Mutational analysis of a minibinder against a DUF2508 family protein

The target is a DUF2508 family protein from Eubacteriales.

Target sequence: MITPMNREQILCTNTQEDFFQAQQALSREQIAFRTEVRDNTQRMLQRQDVLGIRAQYQREYRIYVHRQDAELARHILQYGNNG

Starting binder, the first reference: GIEYRVGPNSVEVDVDNVFIRPKELKNASVEAKADGVIVPVSASIEQGPDEPGSSYIPVHIRARADIAESAREVTFTLRDKDGEELQTYIIDLN

Predicted starting complex, target first:
């Protein structure tokens, strides 16, 4: 149903709480969605001195919906996101 | 949370609090790719504690992929019974 050709990104955050709350809101409203989490901690460690790298700050959380649902999904997140 | 462990020939991912519908859990699977090529993966998808009053269930995903030491990107993809991608985890290594 949702494919790279028909999807639209509706959330990009570095905060796991925002990611979690958005998933719950979309699920509650029965909007189909796809999620993607990218972690680049190891690559960053290779490009920096190894001091002080925090894995949880090296992540991006993304949520996609079918483009036909994108306006509604953004509306849901606007009113369902208290964080 | 989301945790991962990188070894010389493996990557493991451990994901908690993935909320899905019960129907999506049935016949769910995990696929792993290294640099775009499917690699051997072992995975478990376990239902976590029910939340009273909710029609969604939390699941816990554990997966381990066998990879070449030179791998630059490893991707784990959770799919439902129809092959739809529900969640994707991308680990950049090089």
């Amino acid at each position: 149903m949702i494919t790279p050709m028909n999807r639209e990104q509706i959330l990009c955050t570095n905060t796991q709480e925002d990611f979690f709350q958005a998933q719950q809101a979309l699920s509650r409203e029965q909007i189909a969605f796809r999620t993607e989490v990218r972690d680049n901690t190891q690559r960053m460690l290779q490009r920096q001195d190894v001091l002080g790298i925090r894995a949880q700050y090296q992540r991006e959380y993304r949520i996609y919906v079918h483009r036909q649902d994108a306006e509604l999904a953004r509306h849901i997140l606007q009113y369902g996101n208290n964080g | 949370g989301i945790e991962y462990r990188v070894g010389p020939n493996s990557v493991e991912v451990d994901v908690d609090n993935v909320f899905i519908r019960p129907k999506e859990l049935k016949n769910a699977s995990v696929e792993a790719k290294a640099d775009g090529v499917i690699v051997p993966v072992s995975a478990s998808i376990e239902q976590g504690p029910d939340e009273p009053g909710s029609s969604y269930i939390p699941v816990h995903i554990r997966a381990r992929a066998d990879i070449a030491e030179s791998a630059r990107e490893v991707t784990f993809t959770l799919r439902d019974k129809d092959g739809e991608e529900l969640q994707t985890y991308i680990i950049d290594l090089n």

All structures and binding effects here are computed estimates that only experiments could confirm.

1. N94T changes the binder's C-terminal residue, which hydrogen-bonds to target Gln46. The mutation appears to impair predicted binding and is dropped. Thr94 only grazes target Thr41 and Gln42, and binder Leu86 loses its backbone hydrogen bond with target Thr35. Threonine is probably too short to take over asparagine's bond.

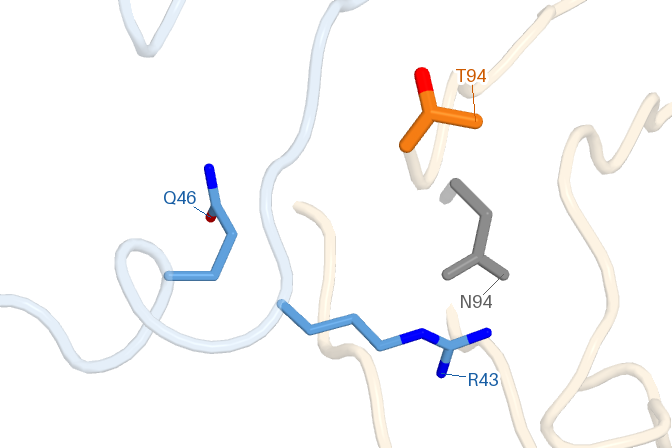
N94T near target Arg43 and Gln46, with the old side chain gray, the new one orange and target residues blue. Each close-up shows one of several predicted models, with close polar atoms joined by dashes; the text follows the consensus of the predictions, so the two can differ.

2. V6R replaces a first-strand valine resting on target Gln42, and I90Y an eighth-strand isoleucine that lies against target Glu36 and Arg38 and pairs its backbone with Val37 and Asp39. With both in place, predicted binding is far weaker than for the reference, which stays. No reliable bound structure emerges. Either larger side chain might crowd the interface, but their effects cannot be separated.

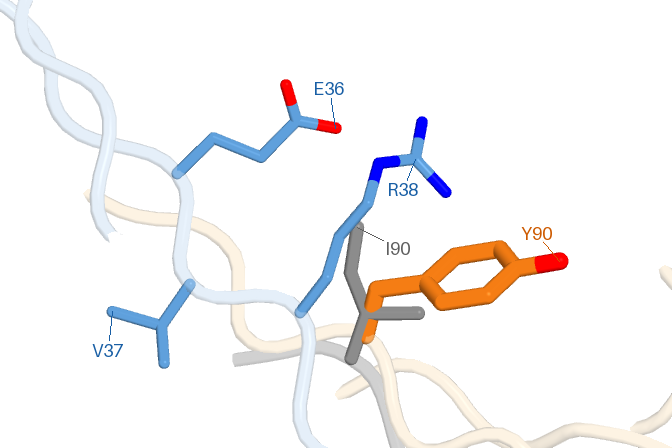
I90Y with target Glu36, Val37 and Arg38.

3. E85Q removes the charge from a binder loop residue that brushes target Arg34. Modelled binding moves neither up nor down, so Glu85 remains. Gln85 hydrogen-bonds to that arginine through its backbone, which suggests that the side chain matters little.

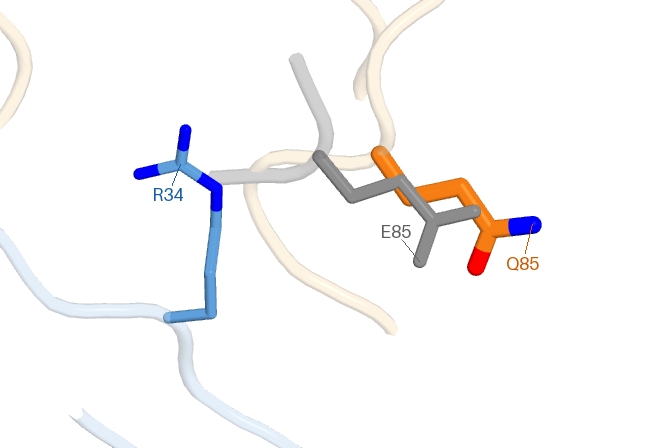
E85Q beside target Arg34.

4. I2K alters a first-strand residue that contacts target Val37 and Arg59 and makes a backbone hydrogen bond to the latter. The prediction is probably no real difference in affinity, and the reference stands. Lys2 has no lasting contact, but binder Asn17, Glu51 and Tyr89 gain hydrogen bonds to target Gln23, Gln24 and Asp39, respectively, perhaps offsetting the loss.

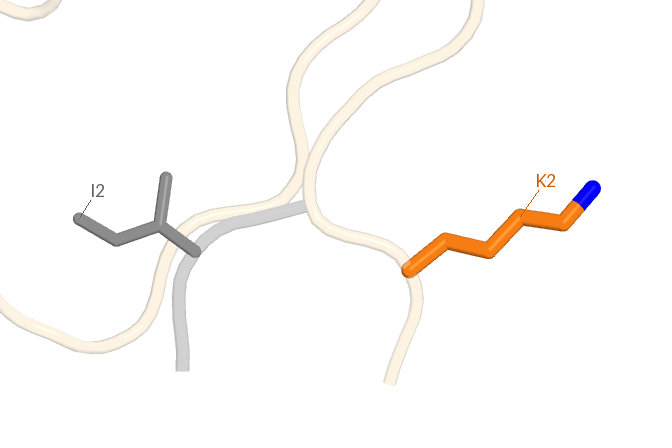
I2K, with the old binder superimposed on the new pose and no target residue near enough to draw.

5. Y56F removes the hydroxyl from a loop tyrosine lying against target Ser27. It appears to have no effect on computed binding and is not kept. Phe56 retains that contact and adds target Phe33, so the hydroxyl seems dispensable.

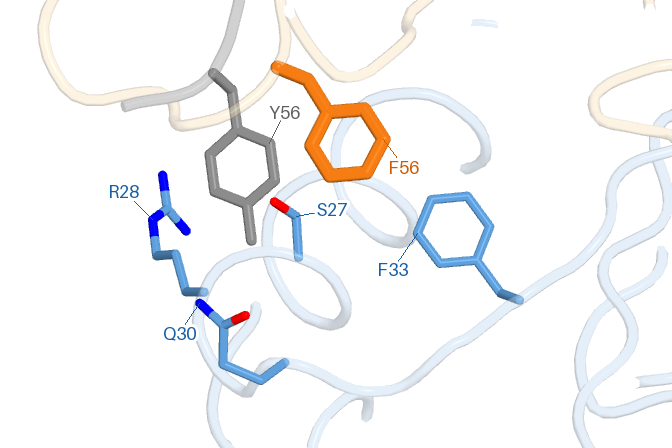
Y56F among target Ser27, Arg28, Gln30 and Phe33.

6. Q87F replaces an eighth-strand glutamine that touches and hydrogen-bonds to target Thr35. With it in place, predicted binding is stronger, and this mutant becomes the reference. Phe87 covers target Thr35 and Val37, whose side chains project from the same face of a strand. Burying their methyl groups plausibly repays the lost hydrogen bond. Binder Ile2 also gains contacts with target Gln16, Phe19 and Phe20.

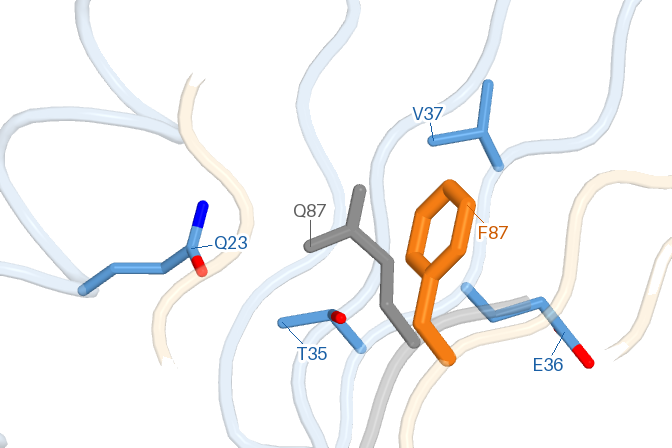
Q87F with target Gln23, Thr35, Glu36 and Val37.

7. S55T adds a methyl group to a loop serine that skims target Ser27 and Gln30. Per the model, binding holds level, and Ser55 stays. Thr55 settles against target Gln30, but the small gain may be cancelled by losses elsewhere, including the salt bridge from binder Asp92 to target Arg43.

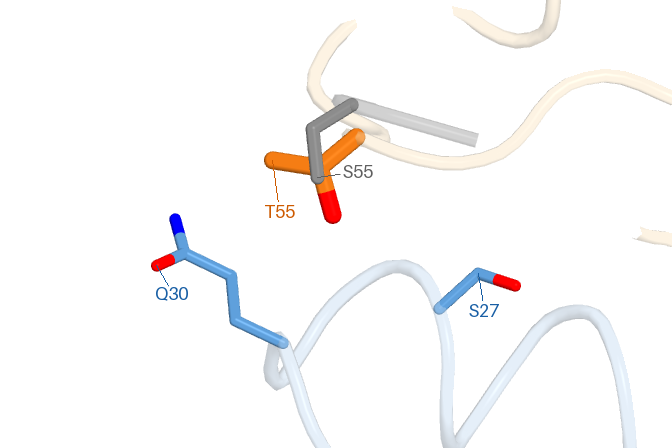
S55T beside target Ser27 and Gln30.

8. I2W and N17T are made together. Binder Ile2 contacts target Phe19, Phe20, Val37 and Tyr61, while Asn17, in a binder loop, touches target Phe20 and bonds through its backbone to Gln23. A large loss in affinity is predicted, and both are dropped. Trp2 contacts only target Val37 and Arg59, Thr17 has no stable partner, and binder Phe19 loses target Gln23 and Gln24. A disturbed fit against the target helix is the likely cause, though either mutation could be responsible.

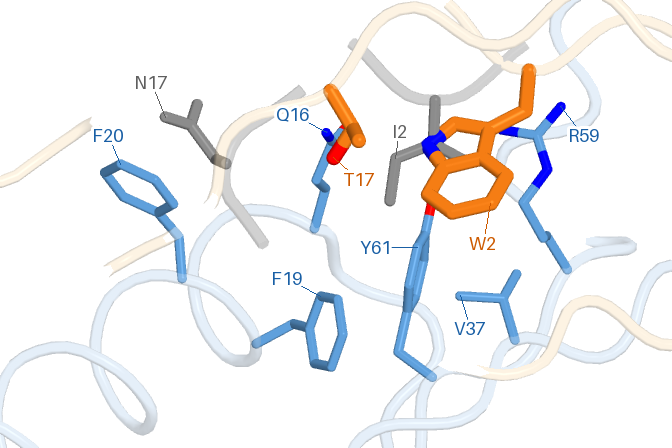
I2W and N17T with target Gln16, Phe19, Phe20, Val37, Arg59 and Tyr61.

9. E51A and S55A trim two loop residues. Binder Glu51 hydrogen-bonds to target Gln24 and forms a salt bridge with Arg28, while binder Ser55 grazes target Ser27 and Gln30. The pair appears to leave predicted binding unchanged and is not retained. Ala51 loses both partners, and Ala55 rests on target Gln30. The glutamate's interactions may be worth little because water competes for them.

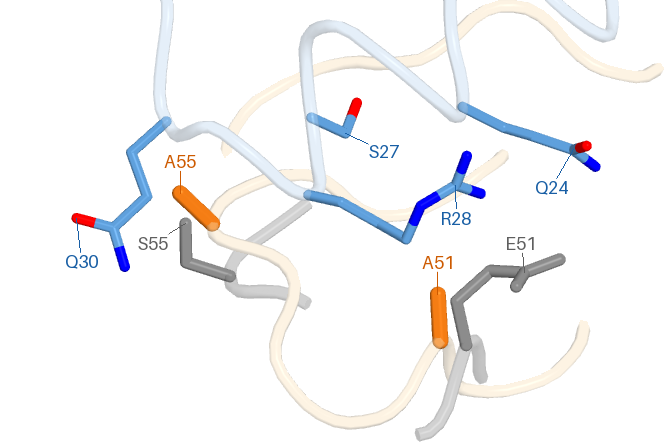
E51A and S55A with target Gln24, Ser27, Arg28 and Gln30.

10. Y89T and I90L change neighbors in the eighth strand. Binder Tyr89 lies on target Val37 and hydrogen-bonds to Asp39, while binder Ile90 pairs with their backbones and contacts target Glu36 and Arg38. With both in place, computed binding is far weaker, and the reference stays. The complex cannot be modelled reliably. Losing the ring may cost packing, and leucine favors strands less than β-branched isoleucine does, but neither effect is isolated.

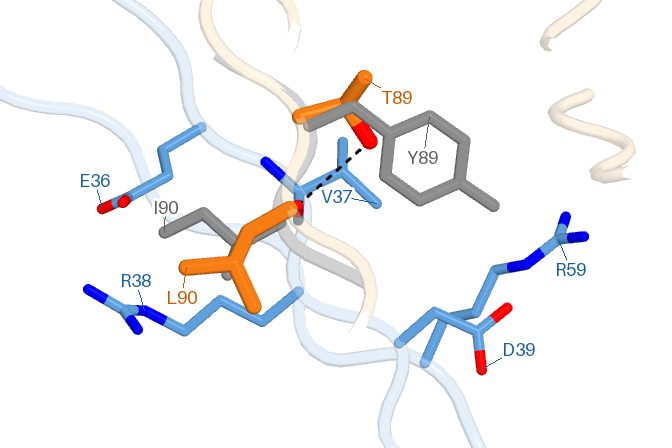
Y89T and I90L with target Glu36, Val37, Arg38, Asp39 and Arg59.

11. E84D shortens a loop glutamate that touches target Met1 and forms a salt bridge with Arg34. Modelled binding neither rises nor falls, so Glu84 remains. Asp84 keeps only the methionine contact, implying that this salt bridge contributes little.

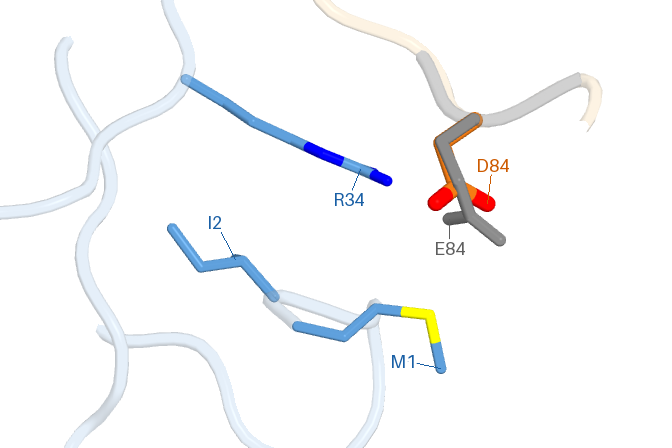
E84D near target Met1, Ile2 and Arg34.

12. E3S and E85I remove two binder charges. First-strand Glu3 scarcely reaches target Arg59, and loop residue Glu85 now bonds through its backbone to target Arg34. No real difference in affinity is expected, and neither is kept. Ser3 and Ile85 reproduce those contacts, which apparently need no carboxylate.

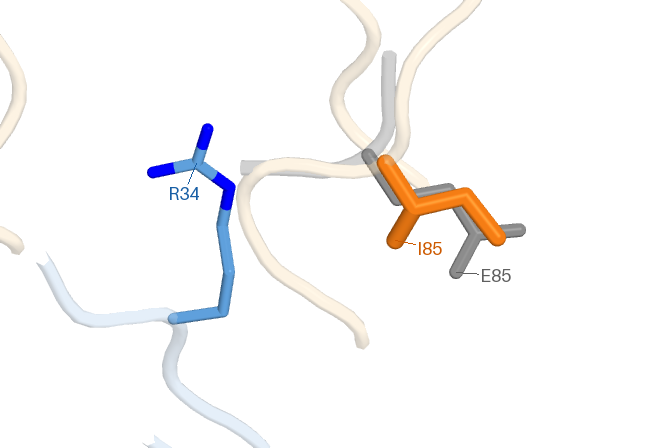
E85I beside target Arg34.

13. V18I enlarges a third-strand valine lightly touching target Gln23 and Thr35, and S54Y a loop serine just within reach of target Ser27 and Arg28. The pair appears to improve predicted binding, and both enter the reference. Ile18 meets target Phe19, whereas Tyr54 finds no consistent partner. Binder Arg21 gains contact with target Ala32, and binder Glu24 a salt bridge with target Arg34. Added hydrophobic burial is plausible, but the credit belongs to the pair.

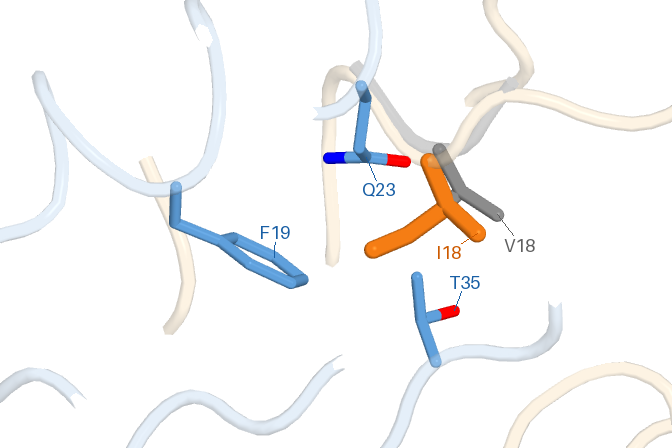
V18I with target Phe19, Gln23 and Thr35.

14. F19N replaces the binder's third-strand Phe19, which contacts target Gln23, Gln24 and Phe33. With it in place, predicted binding is about the same, and the reference is retained. Asn19 keeps a backbone hydrogen bond to target Gln23, adds one from its side chain and still touches Phe33. New polar contacts may make up for the missing ring.

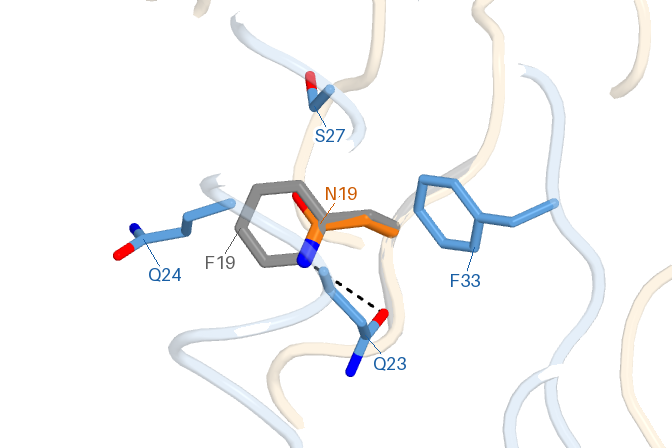
F19N with target Gln23, Gln24, Ser27 and Phe33.

15. R21W replaces a loop arginine lying against target Ala32. Per the model, binding moves neither way, so Arg21 stays. Trp21 only brushes that alanine. Binder Tyr54, Ser55 and Tyr89 gain contacts while Ile2 loses packing, and these changes may balance.

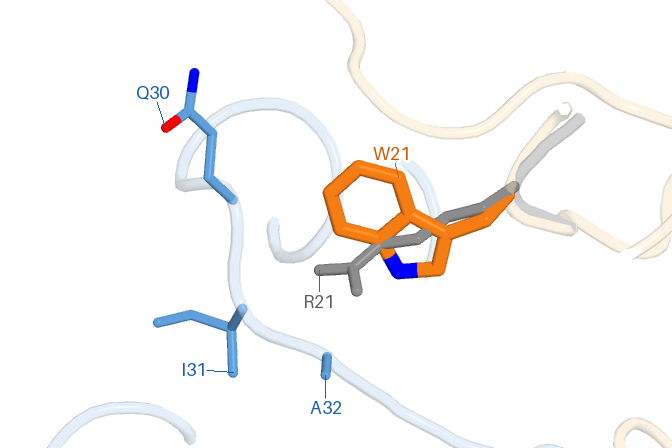
R21W near target Gln30, Ile31 and Ala32.

16. Y56H changes the loop tyrosine that now contacts target Ser27 and Phe33 and hydrogen-bonds to the latter's backbone. The prediction is probably a gain in affinity, and this mutant becomes the reference. His56 still touches both, and its backbone bonds to target Ser27. Binder Gly53 gains a backbone hydrogen bond to target Gln30, and binder Tyr54 reaches target Gln24. Since phenylalanine here was neutral in an earlier reference, the smaller, polar ring may be what lets the loop settle closer.

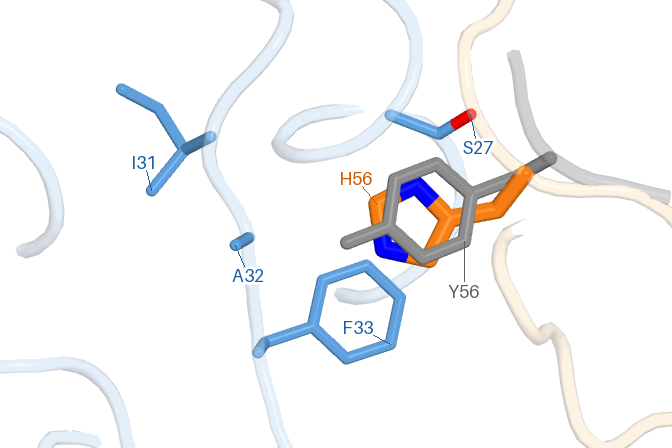
Y56H with target Ser27, Ile31, Ala32 and Phe33.

The best design carries V18I, S54Y, Y56H and Q87F. It is predicted to bind far better than the start, with a confidently modelled interface.

Final sequence: GIEYRVGPNSVEVDVDNIFIRPKELKNASVEAKADGVIVPVSASIEQGPDEPGYSHIPVHIRARADIAESAREVTFTLRDKDGEELFTYIIDLN

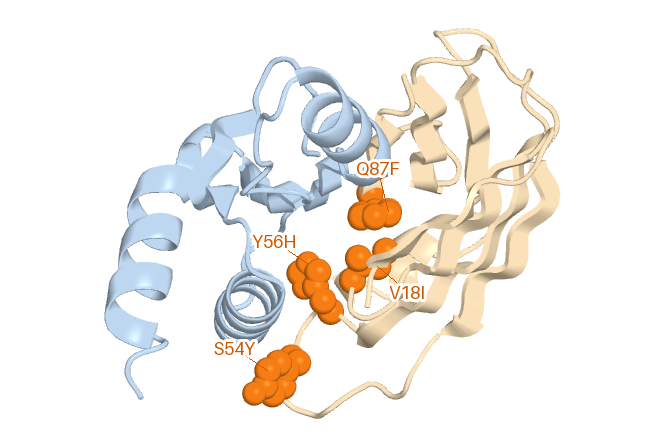
The final complex, with the target pale blue, the binder pale orange and side chains that differ from the start as orange spheres.

The predictions favor a binder whose residues 86 to 92 pair as a strand with target Thr35 to Asp39. Binder Phe87 supplies a hydrophobic ring over target Thr35 and Val37, Tyr89 and Ile90 of the binder are best preserved, and its acidic Glu73 and Asp92 complement target Arg38. Against the target helix and following loop, the favored binder retains Asn17, combines aliphatic Ile18 with aromatic Tyr54, and places a compact, polar ring at position 56.

Charge at binder positions 3, 51 and 85 seems dispensable, and position 55 accepts several small residues. The predictions disfavor threonine at position 94 and, much more strongly, the pairs V6R with I90Y, Y89T with I90L, and I2W with N17T.